Biochemist: This site on an alphaproteobacterial RNA pyrophosphohydrolase mixes hydrophobic patches, exposed backbone and charged side chains. How can a minibinder satisfy them all?

The target is: MEPLNNDMSSIPDRDALPYRDCVGIAVFNRDGNVFIGRRKGSDDPERSADFDAPWQMPQGGIDKGEDPLRAALRELYEETNITAVSLLAEAPEWIYYDLPEDMLGKALKGKYRGQRQRWFAFAFTGDDSEIDVEAPGGGKFHAEFEAWRWERLSRTPGLIVPFKREAYEKVVEAFIDIPQRFTHV

The starting binder is: QRRGPYTLEMAKSNVRGARKFGELEYEAAKRRGDDNLDEIVAEMLRNIAIIMRLHEEDQPKELPKLVAVLQ

Folding the sequences together gives this model.
Amino acid sequence: MEPLNNDMSSIPDRDALPYRDCVGIAVFNRDGNVFIGRRKGSDDPERSADFDAPWQMPQGGIDKGEDPLRAALRELYEETNITAVSLLAEAPEWIYYDLPEDMLGKALKGKYRGQRQRWFAFAFTGDDSEIDVEAPGGGKFHAEFEAWRWERLSRTPGLIVPFKREAYEKVVEAFIDIPQRFTHV
Amino acid sequence: QRRGPYTLEMAKSNVRGARKFGELEYEAAKRRGDDNLDEIVAEMLRNIAIIMRLHEEDQPKELPKLVAVLQ
Repeated sequence: MEPLNNDMSSIPDRDALPYRDCVGIAVFNRDGNVFIGRRKGSDDPERSADFDAPWQMPQGGIDKGEDPLRAALRELYEETNITAVSLLAEAPEWIYYDLPEDMLGKALKGKYRGQRQRWFAFAFTGDDSEIDVEAPGGGKFHAEFEAWRWERLSRTPGLIVPFKREAYEKVVEAFIDIPQRFTHV
Repeated sequence: QRRGPYTLEMAKSNVRGARKFGELEYEAAKRRGDDNLDEIVAEMLRNIAIIMRLHEEDQPKELPKLVAVLQ
């Protein structure tokens, strides 16, 4: 145990840590709006003093060897109970965010400098009654969200924690043409 | 974090979802007189094929039950 050397001076060097491989999921309803959920817990390490409660699109880790689309479908189900979807698009590149310096060594189990995410857009083809964030999978999965709503994709960068805002702006840019697919169906 | 979460029931719902959305887009395009009906069908079929492949990689013995959804 080296407690003196583990104080403030031992914050990990960002360049020594990898990104966590993840997926992000934009689910669009018939009005062309996306699903967002309010993160559970007032002690969420991604929460800042300047931000009341983050609303985010579903997201989660890709397991080693897992196809990113499979990960997206799995995470969507695990967080929201949603399975009735059709693939619309995949963002063409990884979208990155770095953890702020004061979260390094703490958030993401201290193992990562941030996340890089493959983003998928889906059309929701089910009924809103299918959505269950409180007891997803018939209660099999830990609840990630305490509330949910449909929201305009373009507003989501202003609803996510500030250090993810630029990543969300890239998601908006990647899927900017998706809402118009719903104006005529 | 087990492979089990992508179950046969999830895959069936994903296939039905892809078919339902493709049919909705097809009918809307047909009402508008658009000339992209073949592209809409092709996209629907590609999405279904992707789901079939993903499920086959996870649970290959369950594939006939998944194919039955298209009947």

Structural biologist: We have only computed structures and outcomes to go on, since none of these binders has been made or assayed.

Biochemist: The first candidate is E25K/N47H.

Structural biologist: Binder Glu25, in helix 1, pairs with target Arg181; Asn47, in helix 2, hydrogen-bonds to the target's Leu87 backbone. Computed binding goes down sharply, leaving no reliable placement. Lysine may repel the arginine, though either swap could be responsible.

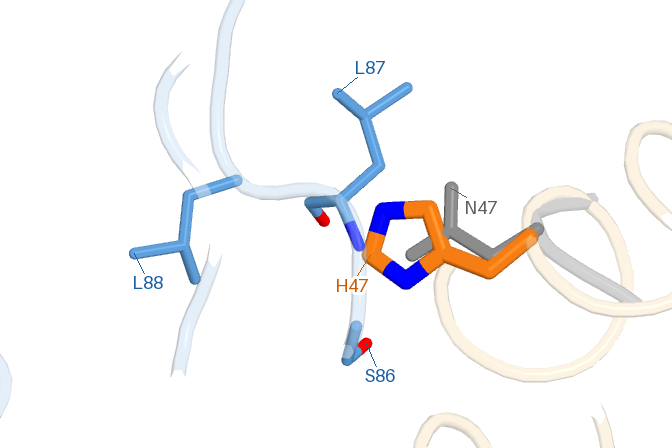
N47H overlaid on the parent's pose near target Ser86, Leu87 and Leu88, with the old side chain gray, the new orange and target residues blue. Dashes in these pictures mark polar contacts in a single prediction; the text follows the consensus of the predictions, so the two can differ.

Biochemist: And F21N/E43I?

Structural biologist: Phe21, in helix 1, rests against target Ser86, Leu88, Ala123 and Phe182; the binder's Glu43, in helix 2, also pairs with target Arg181. This is a far poorer predicted binder, with no settled position, plausibly because it sacrifices both hydrophobic burial and a salt bridge.

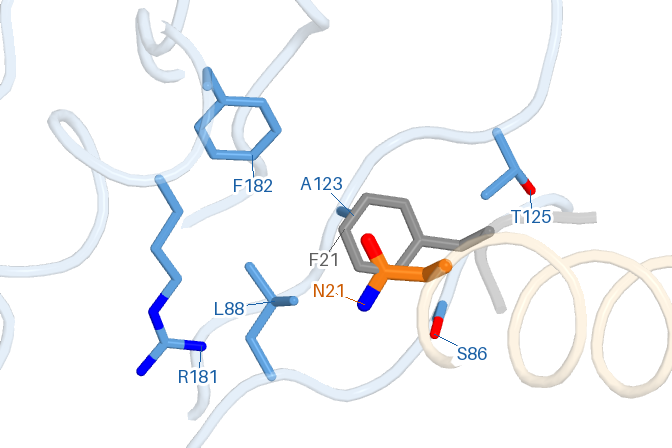
F21N beside target Leu88, Ala123 and Phe182.

Biochemist: What about G17A/D58E?

Structural biologist: Gly17, in helix 1, grazes target Val85, Ser86 and Thr125; Asp58, in binder helix 2, pairs with target Arg70. The candidate outperforms in silico and becomes the parent. Ala17 nestles against target Ala84, Val85 and Thr125, while Glu58 keeps the salt bridge. The methyl may fill a gap and steady the helix, but neither swap is isolated.

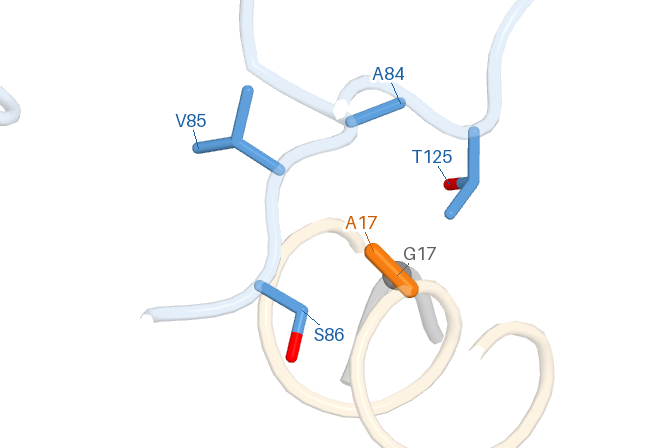
G17A beside target Ala84, Val85 and Thr125.

Biochemist: How does A17N/N47M fare?

Structural biologist: Ala17 occupies that niche, and Asn47 bonds to the target's Leu87 backbone. The modelled interaction gets much weaker, with no dependable arrangement. Asparagine may crowd the niche, and methionine's side chain cannot replace the hydrogen bond.

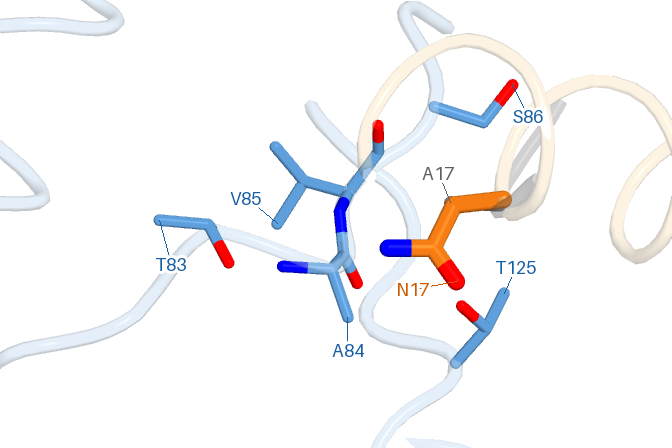
A17N overlaid on the parent's pose near target Ala84, Val85 and Thr125.

Biochemist: And Y6F/N14R?

Structural biologist: The binder's loop residue Tyr6 touches target Arg70 and Leu73; its Asn14 meets target Leu73 and the Thr83 backbone. Computed binding is about level, so the parent stays. Both replacements keep their packing, though Arg14 loses the backbone bond, suggesting that this bond and the tyrosine hydroxyl are dispensable.

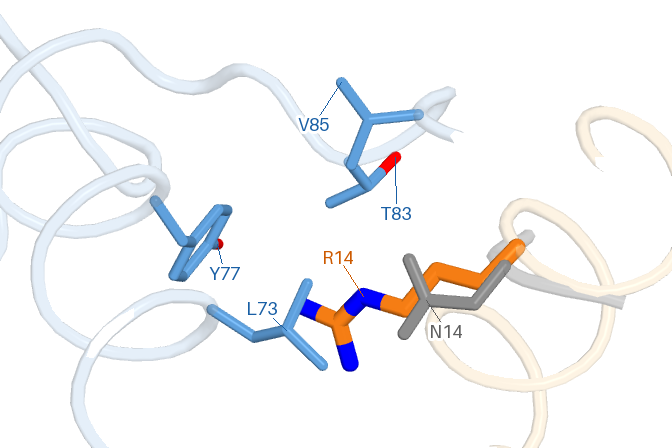
N14R beside target Leu73, Tyr77 and Thr83.

Biochemist: What happens with R2K/R32S?

Structural biologist: Binder Arg2 lies near the target's like-charged Arg70, and binder Arg32 contacts target His184. Predicted binding hardly moves, and neither swap is kept. Neither new residue makes a lasting contact, but binder Ala28 and Arg31 take up His184, perhaps compensating.

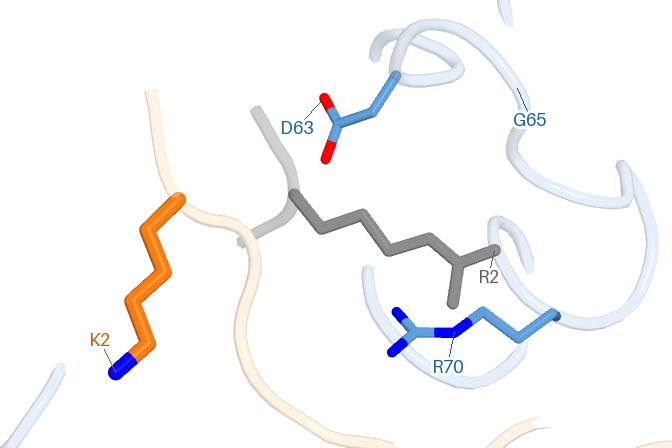
R2K near target Asp63 and Arg70.

Biochemist: And R3I/E43L?

Structural biologist: Arg3, in the binder's loop, pairs with target Glu78 near Arg74; binder Glu43 pairs with target Arg181. The candidate underperforms in silico. Ile3 leans on Glu78 and Leu43 finds no steady partner, so the lost salt bridges are the likely cost.

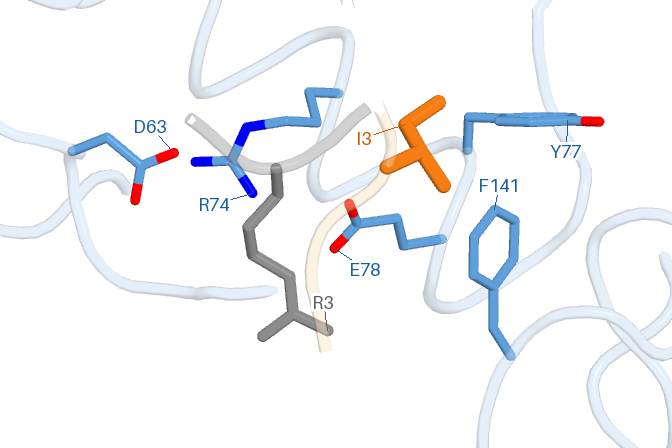
R3I beside target Arg74 and Glu78.

Biochemist: What of A17Y/F21I?

Structural biologist: Ala17 sits in its niche, and Phe21 covers target Leu88, Ala123 and Phe182. The pair is predicted to destabilize the complex severely, and no clear binding mode emerges. Tyrosine is probably too bulky, and isoleucine may fit the patch poorly.

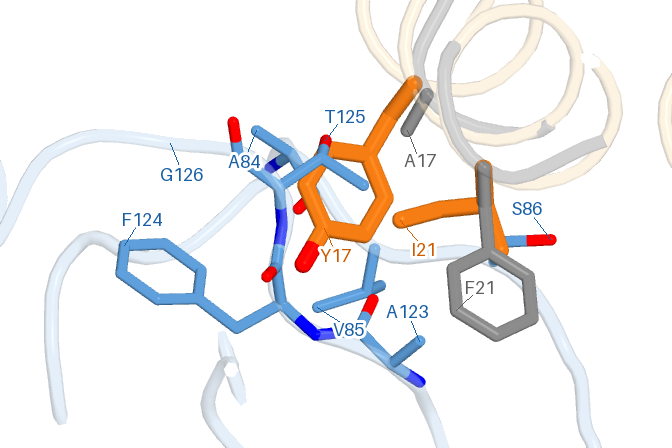
A17Y/F21I overlaid on the parent's pose near target Val85, Ala123 and Thr125.

Biochemist: And R3V/E58V?

Structural biologist: Arg3 and Glu58 form salt bridges with target Glu78 and Arg70, respectively. Computed binding goes down steeply, and the placement becomes uncertain, presumably because valine can replace neither charge.

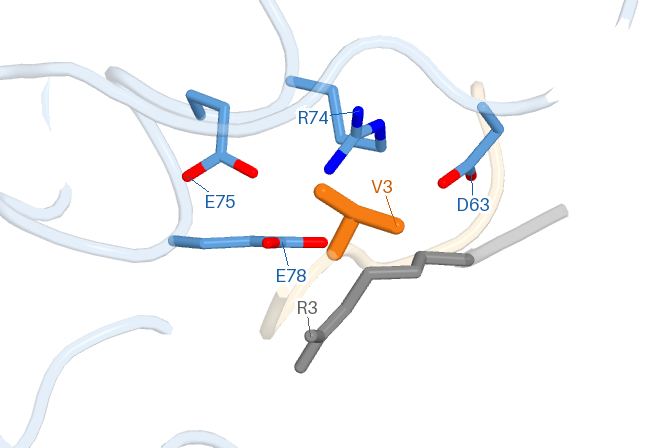
R3V overlaid on the parent's pose near target Arg74 and Glu78.

Biochemist: How about A17G/L24E?

Structural biologist: Ala17 contacts target Ala84, Val85 and Thr125, while binder Leu24 just brushes target Val185. The modelled interaction gets weaker. Glu24 gains a salt bridge to target Arg30, but Gly17 scarcely reaches the niche. That fits a useful methyl, although Glu24 could carry its own cost.

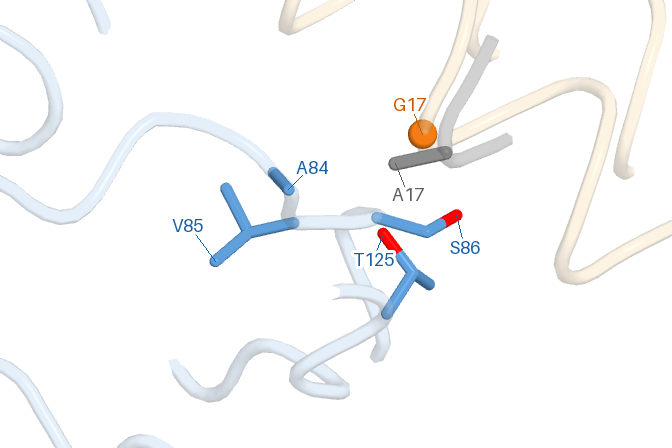
A17G beside target Ala84, Val85 and Thr125.

Biochemist: And A18G/E25D?

Structural biologist: Ala18 skims target Ser86, and Glu25 pairs with target Arg181. This candidate underperforms badly in silico, without a trustworthy placement. Aspartate may be too short, and glycine may loosen helix 1.

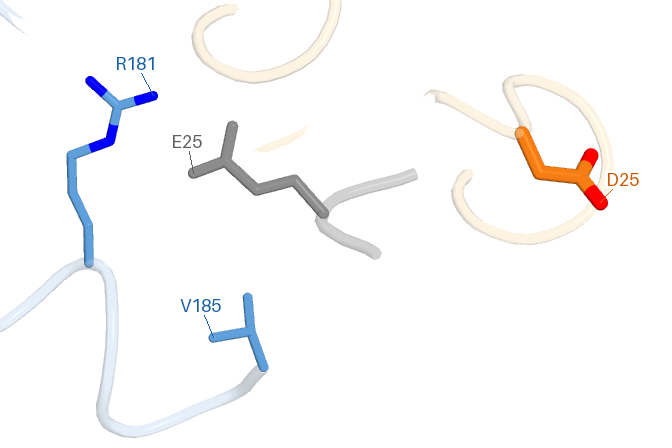
E25D overlaid on the parent's pose near target Arg181 and Val185.

Biochemist: What does E25F/R32Y do?

Structural biologist: Glu25 engages target Arg181, and Arg32 engages target His184. The result is a much poorer predicted binder with unresolved contacts. Since Arg32 gives way to serine without evident cost, I suspect the lost glutamate.

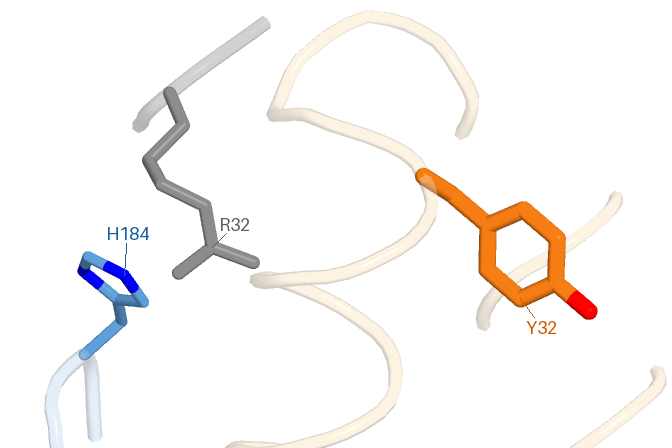
R32Y overlaid on the parent's pose near target His184.

Biochemist: And Y6R/E43D?

Structural biologist: Tyr6 lies against target Arg70 and Leu73; binder Glu43 pairs with target Arg181. Computed binding goes down. The binder shifts, pairing Arg6 with target Glu173 and Asp43 with target Arg152. A positive charge beside Arg70 and a shorter acid may both disfavor the original arrangement.

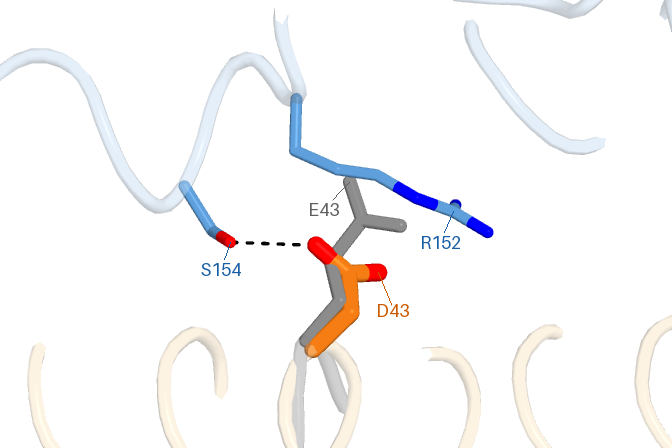
E43D near target Arg152 and Ser154, with the parent overlaid on the new pose.

Biochemist: What about G4A/N14Q?

Structural biologist: Gly4, in the loop, bonds through its backbone to target Arg70; Asn14 meets target Leu73 and the Thr83 backbone. The modelled interaction gets stronger, making this the parent. Ala4 keeps its bond, adds one to target Glu78, and tucks against target Tyr77, Glu78 and Phe141. Binder Arg3 gains salt bridges to target Asp63 and Glu75, while binder Gln14 retains only the Leu73 contact. A better-seated loop seems the likely reason, though the swaps come together.

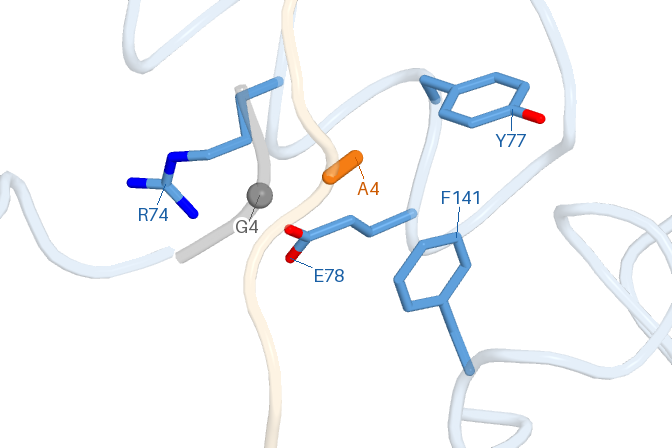
G4A beside target Tyr77, Glu78 and Phe141.

Biochemist: And Y6E/E58W?

Structural biologist: Both old residues touch target Arg70, Glu58 through a salt bridge. The swaps are predicted to destabilize the complex. Glu6 turns to target Tyr77 and Lys140, Trp58 meets Arg70 without pairing its charge, and binder Arg3 loses target Asp63. Those losses apparently outweigh the gains.

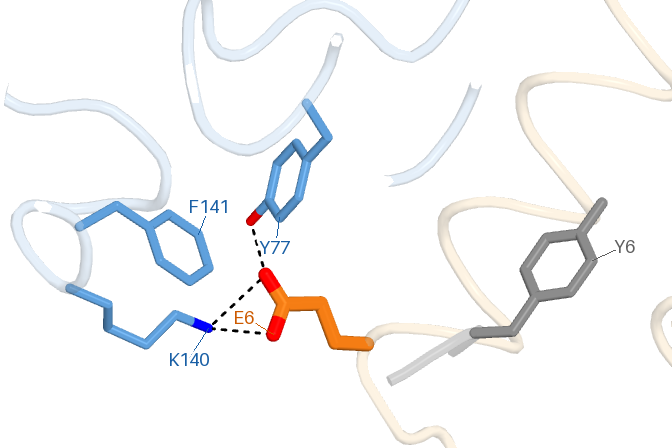
Y6E near target Tyr77 and Lys140, with the parent overlaid on the new pose.

Biochemist: How does S13P/F21Y fare?

Structural biologist: Ser13 hydrogen-bonds to target Thr83 and the Ala84 backbone; binder Phe21 covers the hydrophobic patch. Computed binding goes down heavily. The binder repositions, leaving Pro13 without a steady partner and Tyr21 against target Ile176, Asp177 and Gln180. Proline probably distorts helix 1, and the added hydroxyl may resist burial.

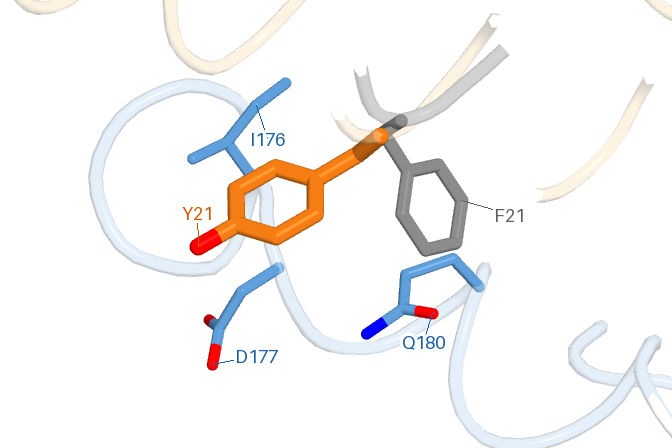
F21Y near target Ile176, Asp177 and Gln180, with the parent overlaid on the new pose.

Biochemist: Which design comes out best?

Structural biologist: The one carrying G4A/N14Q/G17A/D58E, a far better predicted binder than the start.

Its sequence is: QRRAPYTLEMAKSQVRAARKFGELEYEAAKRRGDDNLDEIVAEMLRNIAIIMRLHEEEQPKELPKLVAVLQ

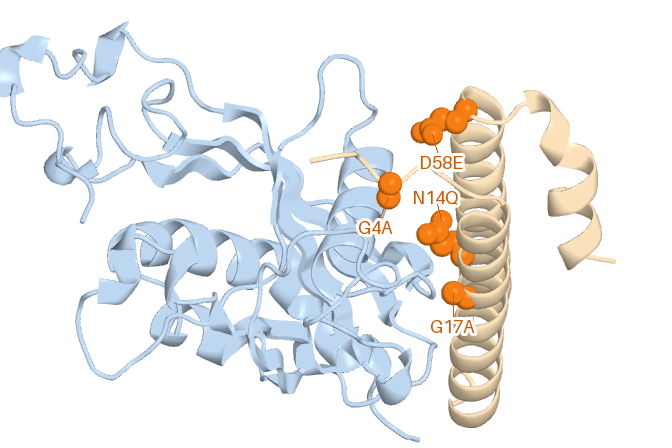
The final complex, with the target pale blue, the binder pale orange and side chains differing from the start as orange spheres.

Biochemist: So what does this target want?

Structural biologist: The predictions favor alanine at binder positions 4 and 17, where the chains approach closely, and phenylalanine at 21 against target Leu88, Ala123 and Phe182. The binder's Ser13 and Asn47 supply hydrogen bonds to exposed target backbone. Charges should be complementary: glutamates at 25 and 43 for target Arg181, an acid at 58 for target Arg70, and arginine at 3 for target Asp63, Glu75 and Glu78. Binder positions 2, 14 and 32 look more tolerant.

Because the swaps come in pairs, each preference is an inference. Still, the predictions argue against bulk at 17, proline or glycine within helix 1, polar replacements at 21, shorter acids facing target Arg181, and trading salt bridges for hydrophobic side chains.